A lone aspartate lay on a β-strand among the phenylalanines and isoleucines of the binding site, a negative charge in largely hydrophobic company. The target was a transcription factor from Halobacteria, possibly a single domain of it, and the binder was a three-helix miniprotein of 72 residues. All structures and binding effects described here were predicted by a model, not observed in experiments.

Target sequence: MSELTIQNVVGGGTIGTEIDLYSIAKTEFESFRTQYEPESFPGVVFRHNNLEPTVILHRSGKFNIAGGKSISNTRELFNKFCSSLTTETGLEIHPELEIRYFVTTGDLGRQIDLSAAALAFGIDETEYEPEQFPGLFYRPDDRDWFSILFATGSIIIDGTPDIDLLENAYQNIDEKLSTTGV

Starting binder sequence: LSERNRMALKPRFETATTSFDPDNEEERELKEEVRQFIKDILSDDAEVRRKAGQKVEALFKKVVAMLDKKSQ

A model of the two together, with the target as the first chain:
């Protein structure tokens, strides 16, 4: 069983053309709802009627996509978004999507002495300033991921689209805590 | 808290709350709470950042619980 839950798959890229956000926001898309409030937010938010990921499209053609729980889910939504743009607005696009990273959560199942953990993990790779932030940031220099540990045992690990690396990170953190008696 | 680590908190909260359309007052209030948190954790005022930091774990747990509820 996986010890981590993927809470968010984050991606981005470009549709390969500048766009008129006002014109896009006026279009009534068949499978998407749009929200455009330029006084508050400079992009058009696309929410699909049934699928979880959301696209935020900017005037430059750059976009962010997030809210999915898998790469497959994210790519499916992106393909539908591109199809809707071309079919329902006539835009000619050259889309590129990059899956950037996952945000995952886990629970170590016990209370953690974060001051002791910072010492055990190494002050060069941790940041723990409890007067400013209650979590312990753990950033090993040779890894693509980083993590936040909380005294309650909650943990966040993210920074890579490689779920195996994130799972390995969880196991290594859990082992270090157990080995050092934290 | 380093600027690098404060900036890392933004995507954990922002994209999670922008990924759903609120269905009720509770969800709308949570999205507003997250928006205010992001503003505060990136503030130039160290005391504002510190107070925001005190809320992070509780706020994060609320966001996760809301996302889990909506995905079921």
């Amino acid at each position: 069983m996986s010890e981590l839950t993927i809470q968010n798959v984050v991606g981005g890229g470009t549709i390969g053309t500048e766009i008129d956000l006002y014109s896009i926001a006026k279009t009534e898309f068949e499978s998407f709802r749009t929200q455009y409030e330029p006084e508050s937010f400079p992009g058009v938010v696309f929410r699909h009627n049934n699928l979880e990921p959301t696209v935020i499209l900017h005037r430059s053609g750059k976009f962010n996509i997030a809210g999915g729980k898998s790469i497959s889910n994210t790519r499916e939504l992106f393909n539908k978004f591109c199809s809707s743009l071309t079919t329902e607005t006539g835009l000619e696009i050259h889309p590129e999507l990059e899956i950037r990273y996952f945000v995952t959560t886990g629970d170590l199942g016990r209370q953690i002495d974060l001051s002791a953990a910072a010492l055990a993990f190494g002050i060069d790779e941790t940041e723990y300033e409890p007067e400013q932030f209650p979590g312990l940031f753990y950033r090993p220099d040779d890894r693509d991921w980083f993590s936040i540990l909380f005294a309650t045992g909650s943990i966040i690990i993210d920074g890579t689209p490689d779920i195996d690396l994130l799972e390995n990170a969880y196991q290594n953190i859990d082992e270090k805590l157990s080995t050092t008696g934290v | 808290l380093s600027e690098r680590n404060r900036m890392a908190l933004k995507p954990r909260f922002e994209t999670a709350t922008t990924s759903f359309d609120p269905d009720n007052e509770e969800e709308r209030e949570l999205k507003e709470e997250v928006r205010q948190f992001i503003k505060d954790i990136l503030s130039d005022d160290a005391e504002v950042r510190r107070k925001a930091g005190q809320k992070v774990e509780a706020l994060f747990k609320k966001v996760v619980a809301m996302l889990d509820k909506k995905s079921q």

That aspartate, target D158, formed a salt bridge with R12 in the binder's first helix. The same helix lay against target F133, F137 and F146, while the third helix covered target P134, F150 and I156. Each variant was made from the best design so far, called the parent sequence, and compared with it.

## Position 57: glutamate to serine

The mutation E57→S, in the binder's third helix, ranked worse. The glutamate had rested against target F150 and T152 and hydrogen-bonded to the threonine. Serine was probably too short to do the same, although the variant could not be placed reliably on the target. E57 stayed.

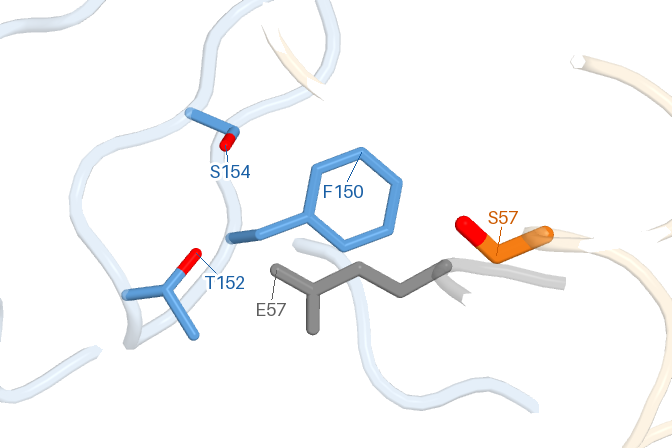
E57→S laid onto the parent's pose, with the old side chain in gray, the new one in orange, and target F150, T152 and S154 in blue. Only one of the repeated predictions is pictured each time, with dashes for its possible hydrogen bonds; a bond that most other predictions lack is treated as absent in the text.

## Position 12: arginine to tryptophan

R12→W, in the binder's first helix, left the ranking about the same and was not kept. Arginine had lain against target F146 and paired with D158, whereas tryptophan met target V103 instead. The new hydrophobic contact may have roughly repaid what was lost.

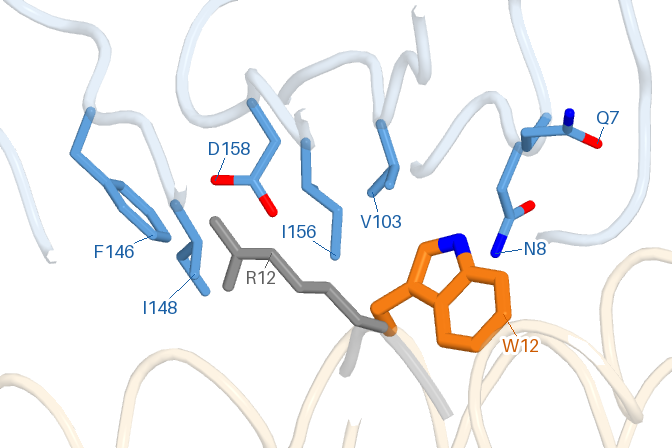
R12→W among target residues including V103, F146 and D158.

## Position 49: arginine to leucine

With R49→L in its third helix, the binder was less likely to bind, by the model, and the mutation was dropped. Arginine had only grazed target Q132, and the leucine variant had no dependable bound arrangement. So faint a contact did not explain the decline.

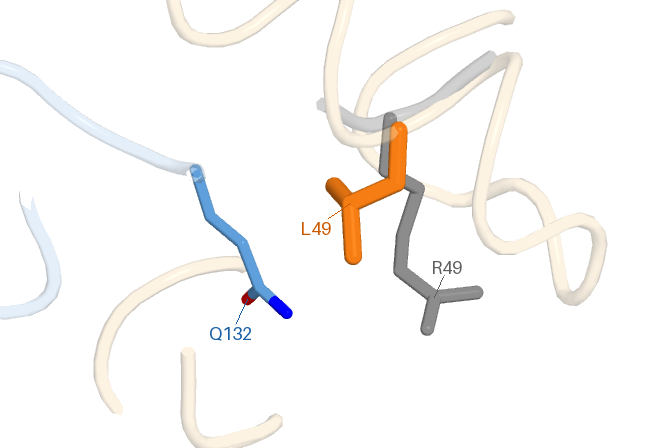
R49→L beside target Q132.

## Position 54: glutamine to asparagine

Shortening a third-helix side chain by Q54→N made no real difference to the ranking. Glutamine had brushed target P130, E131 and P134, and asparagine brushed only P134. Neither amide appeared to contribute much, and the parent sequence stood.

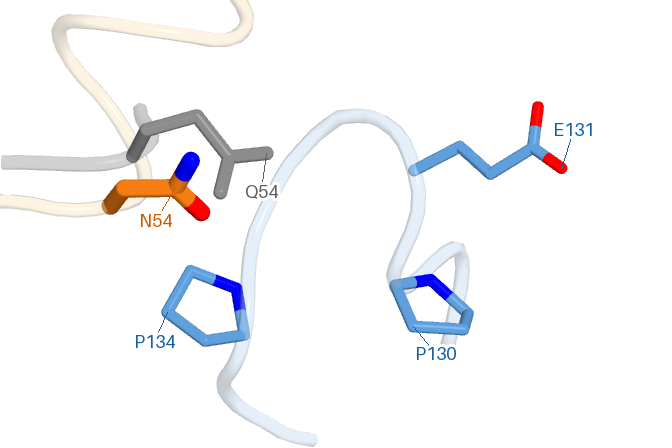
Q54→N near target P130, E131 and P134.

## Position 67: leucine to lysine

L67→K, near the end of the binder's third helix, ranked far better. Leucine had scarcely reached target K69. Lysine lay against that residue and hydrogen-bonded to the backbone of target Q7 and G67. Elsewhere, binder T18 gained contact with target A66, and binder S19 met target E52 with a hydrogen bond.

A long side chain tipped with a hydrogen-bond donor plausibly suited these accessible backbone carbonyls and anchored the helix end. This variant became the parent sequence.

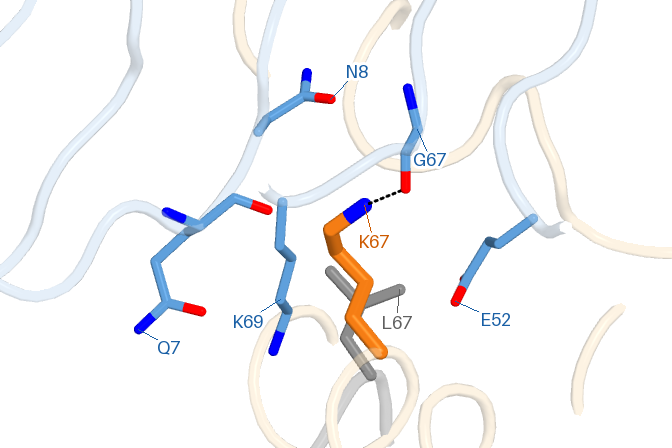
L67→K with target Q7, N8, E52, G67 and K69.

## Position 23: aspartate to glutamate

D23→E, in the loop after the binder's first helix, ranked far worse and was discarded. Aspartate had made only glancing contact with target R33, and the model found no convincing placement for the variant. The extra methylene might have disturbed the loop's shape, but the contacts themselves offered no explanation.

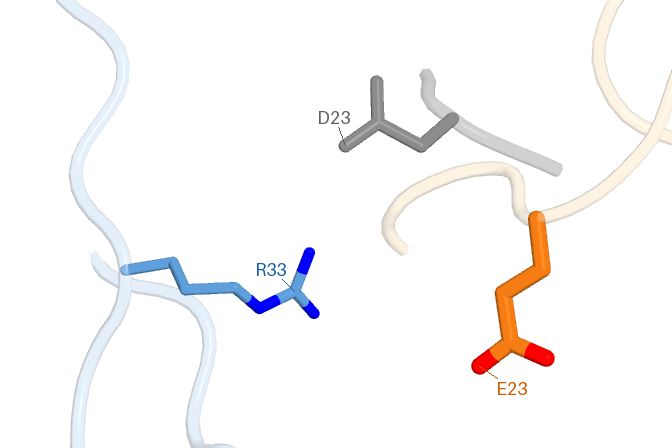
D23→E laid onto the parent's pose, next to target R33.

## Position 16: alanine to methionine

The model judged the binder more likely to bind with A16→M in its first helix. Alanine had hardly touched target N8, while methionine settled against Q7, N8 and V103. Binder F60 also gained contact with target V103. The longer, flexible side chain seemed to fill space that alanine had left empty, and M16 joined K67 in the parent sequence.

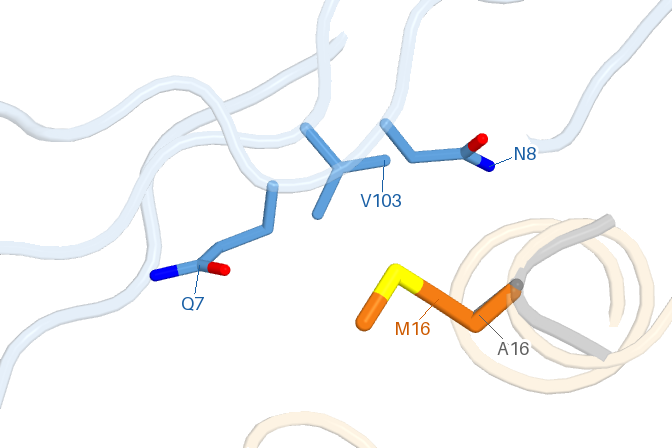
A16→M with target Q7, N8 and V103.

## Position 8: alanine to aspartate

A8→D, also in the first helix, ranked about level with the parent sequence. Aspartate preserved alanine's contact with target F146 and added a salt bridge to target R139. The cost of stripping water from a carboxylate beside an aromatic ring may have cancelled the benefit. Alanine was retained.

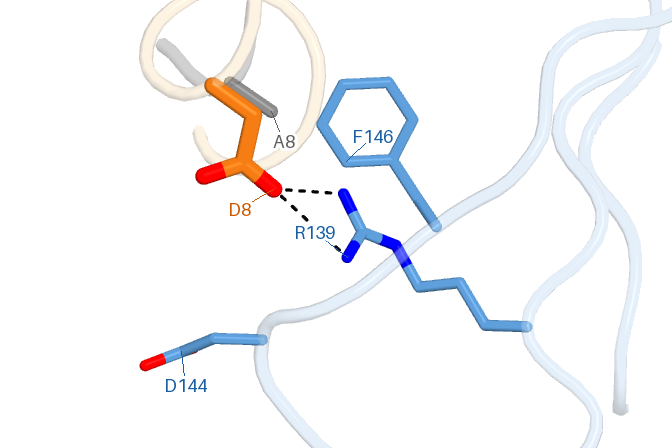
A8→D with target R139, D144 and F146.

## Position 21: aspartate to glutamate

The loop mutation D21→E made the binder far less likely to bind, by the model. Aspartate had formed a salt bridge with target R33, but glutamate paired with target R47 instead. Backbone hydrogen bonds appeared between binder T18 and target R47 and between binder S19 and target T54, while the one between binder T15 and target N8 vanished. Binder M16 and T18 also lost their packing against target V103 and T54, respectively.

The change of partner apparently pulled the neighboring segment into a poorer fit, so D21 remained.

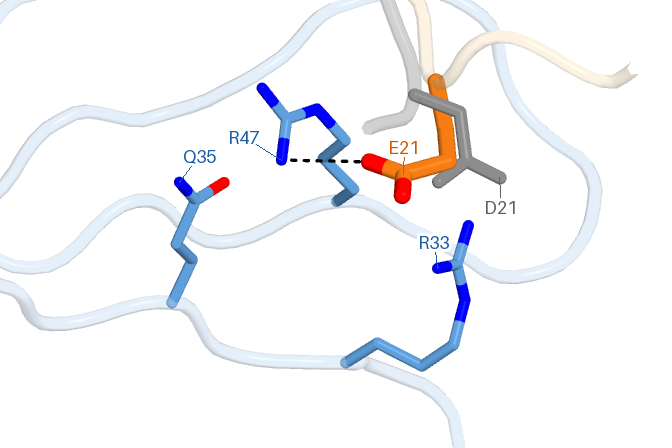
D21→E with target R33, Q35 and R47.

## Position 12: arginine to isoleucine

R12→I, in the first helix, ranked better and was carried forward. Isoleucine gave up the salt bridge but still lay against both target F146 and D158. Tryptophan had also lost that bridge without a net penalty, which suggested that the charge pair was dispensable. A compact, branched side chain may have fitted this mostly hydrophobic patch better than either a long cation or a bulky ring.

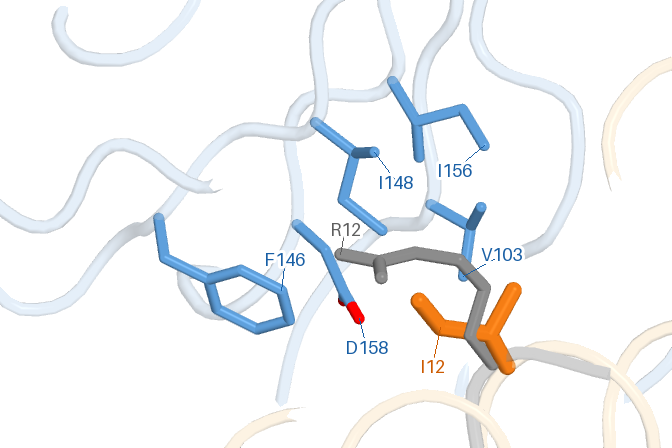
R12→I with target V103, F146, I148, I156 and D158.

## Position 41: isoleucine to tyrosine

The ranking hardly moved with I41→Y in the binder's second helix. Tyrosine turned a marginal contact with target F133 into full packing, and binder L1 reached target E129. However, binder L9 lost target F137, and binder F60 lost target V103. Gains and losses seemed to balance, and the mutation was set aside.

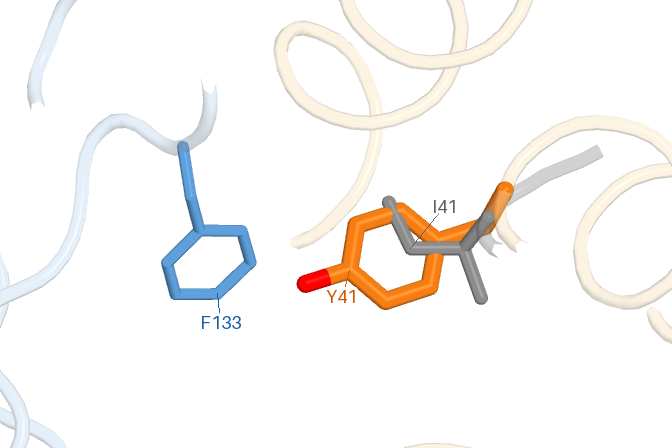
I41→Y beside target F133.

## Position 67: lysine to phenylalanine

K67→F, in the third helix, ranked worse. In the parent sequence, lysine by now formed a salt bridge with target E52, besides bonding to the G67 backbone and resting on K69. Phenylalanine lay against target G67, G68 and K69 but could make neither polar interaction. Binder M16 and T18 lost contact with target V103 and A66, respectively, and binder S19 lost its hydrogen bond to E52.

As with leucine, hydrophobic bulk seemed a poor substitute for the amino group, and lysine was kept.

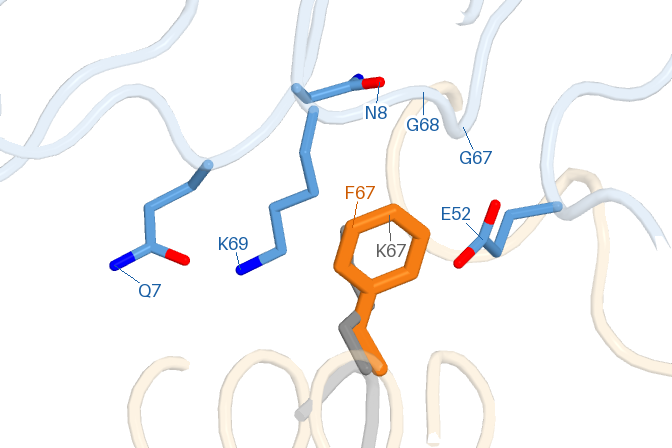
K67→F among target residues including E52, G67, G68 and K69.

## Position 50: arginine to histidine

By the model, the third-helix variant R50→H was about as likely to bind as the parent sequence. Arginine had leaned on target E131, while histidine hydrogen-bonded to that residue's backbone. The exchange appeared to be an even one and was not adopted.

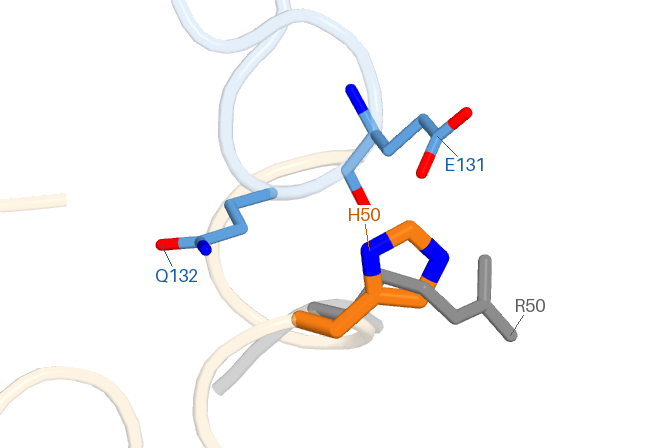
R50→H with target E131 and Q132.

## Position 22: proline to methionine

P22→M, in the loop between the first two helices, produced no appreciable change in rank. Proline had sat against target R47, whereas methionine only skimmed Q35 and R47. A new salt bridge between binder D23 and target R33 may have compensated. Proline stayed in the parent sequence.

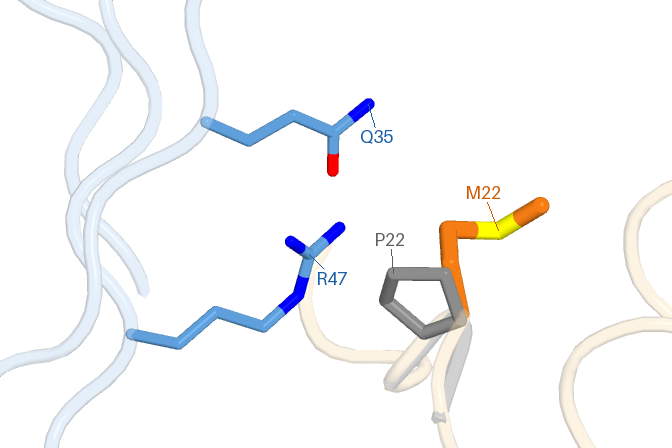
P22→M near target Q35 and R47.

## Position 68: aspartate to tryptophan

D68→W, late in the third helix, ranked much like the parent sequence and was not retained. Aspartate had formed a salt bridge with target K69. Tryptophan lay against that lysine and hydrogen-bonded to target Q7. Binder K67 gained a backbone hydrogen bond with target K69, but their positive charges also drew close, and binder S19 lost its bond to target E52. These effects plausibly offset one another.

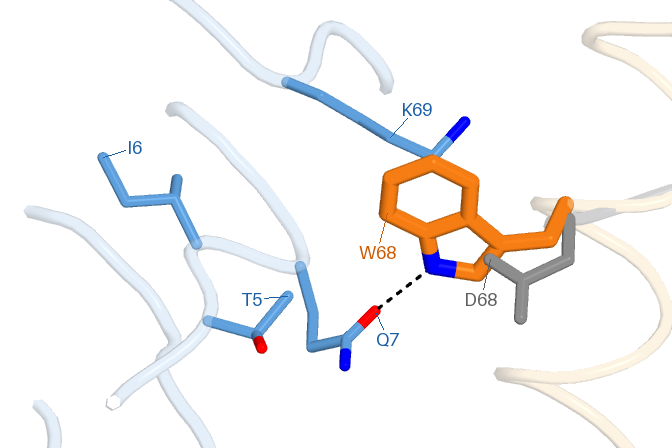
D68→W with target T5, I6, Q7 and K69.

## The resulting design and the target's preferences

The best design combined R12→I, A16→M and L67→K. It ranked far better than the starting binder, and its interface was predicted with confidence.

Final binder sequence: LSERNRMALKPIFETMTTSFDPDNEEERELKEEVRQFIKDILSDDAEVRRKAGQKVEALFKKVVAMKDKKSQ

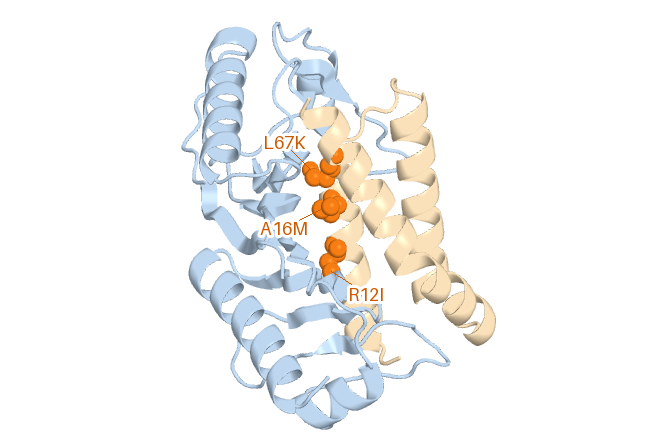
The whole final complex, with the target in pale blue, the binder in pale orange, and the side chains that differ from the start as orange spheres.

The predictions favored hydrophobic cover for the target's aromatic and aliphatic surface. Binder L1 and L9 lay on target F133 and F137, binder V56 on F133, P134 and F150, and binder F60 on V103, T105 and I156, although none of these positions was varied. In the first helix, the model preferred a compact hydrophobe at position 12, even beside target D158, and a long, flexible one at position 16, reaching target V103.

Around that core, the predictions favored polar side chains of particular reach: lysine at binder position 67 for target E52 and the G67 backbone, glutamate at 57 for target T152 and S154, and aspartate at 21 for target R33. They disfavored lengthening the loop aspartates at 21 and 23, shortening position 57 to serine, and placing leucine at 49 or either leucine or phenylalanine at 67. New contacts at positions 8, 41, 50 and 68 brought no predicted advantage.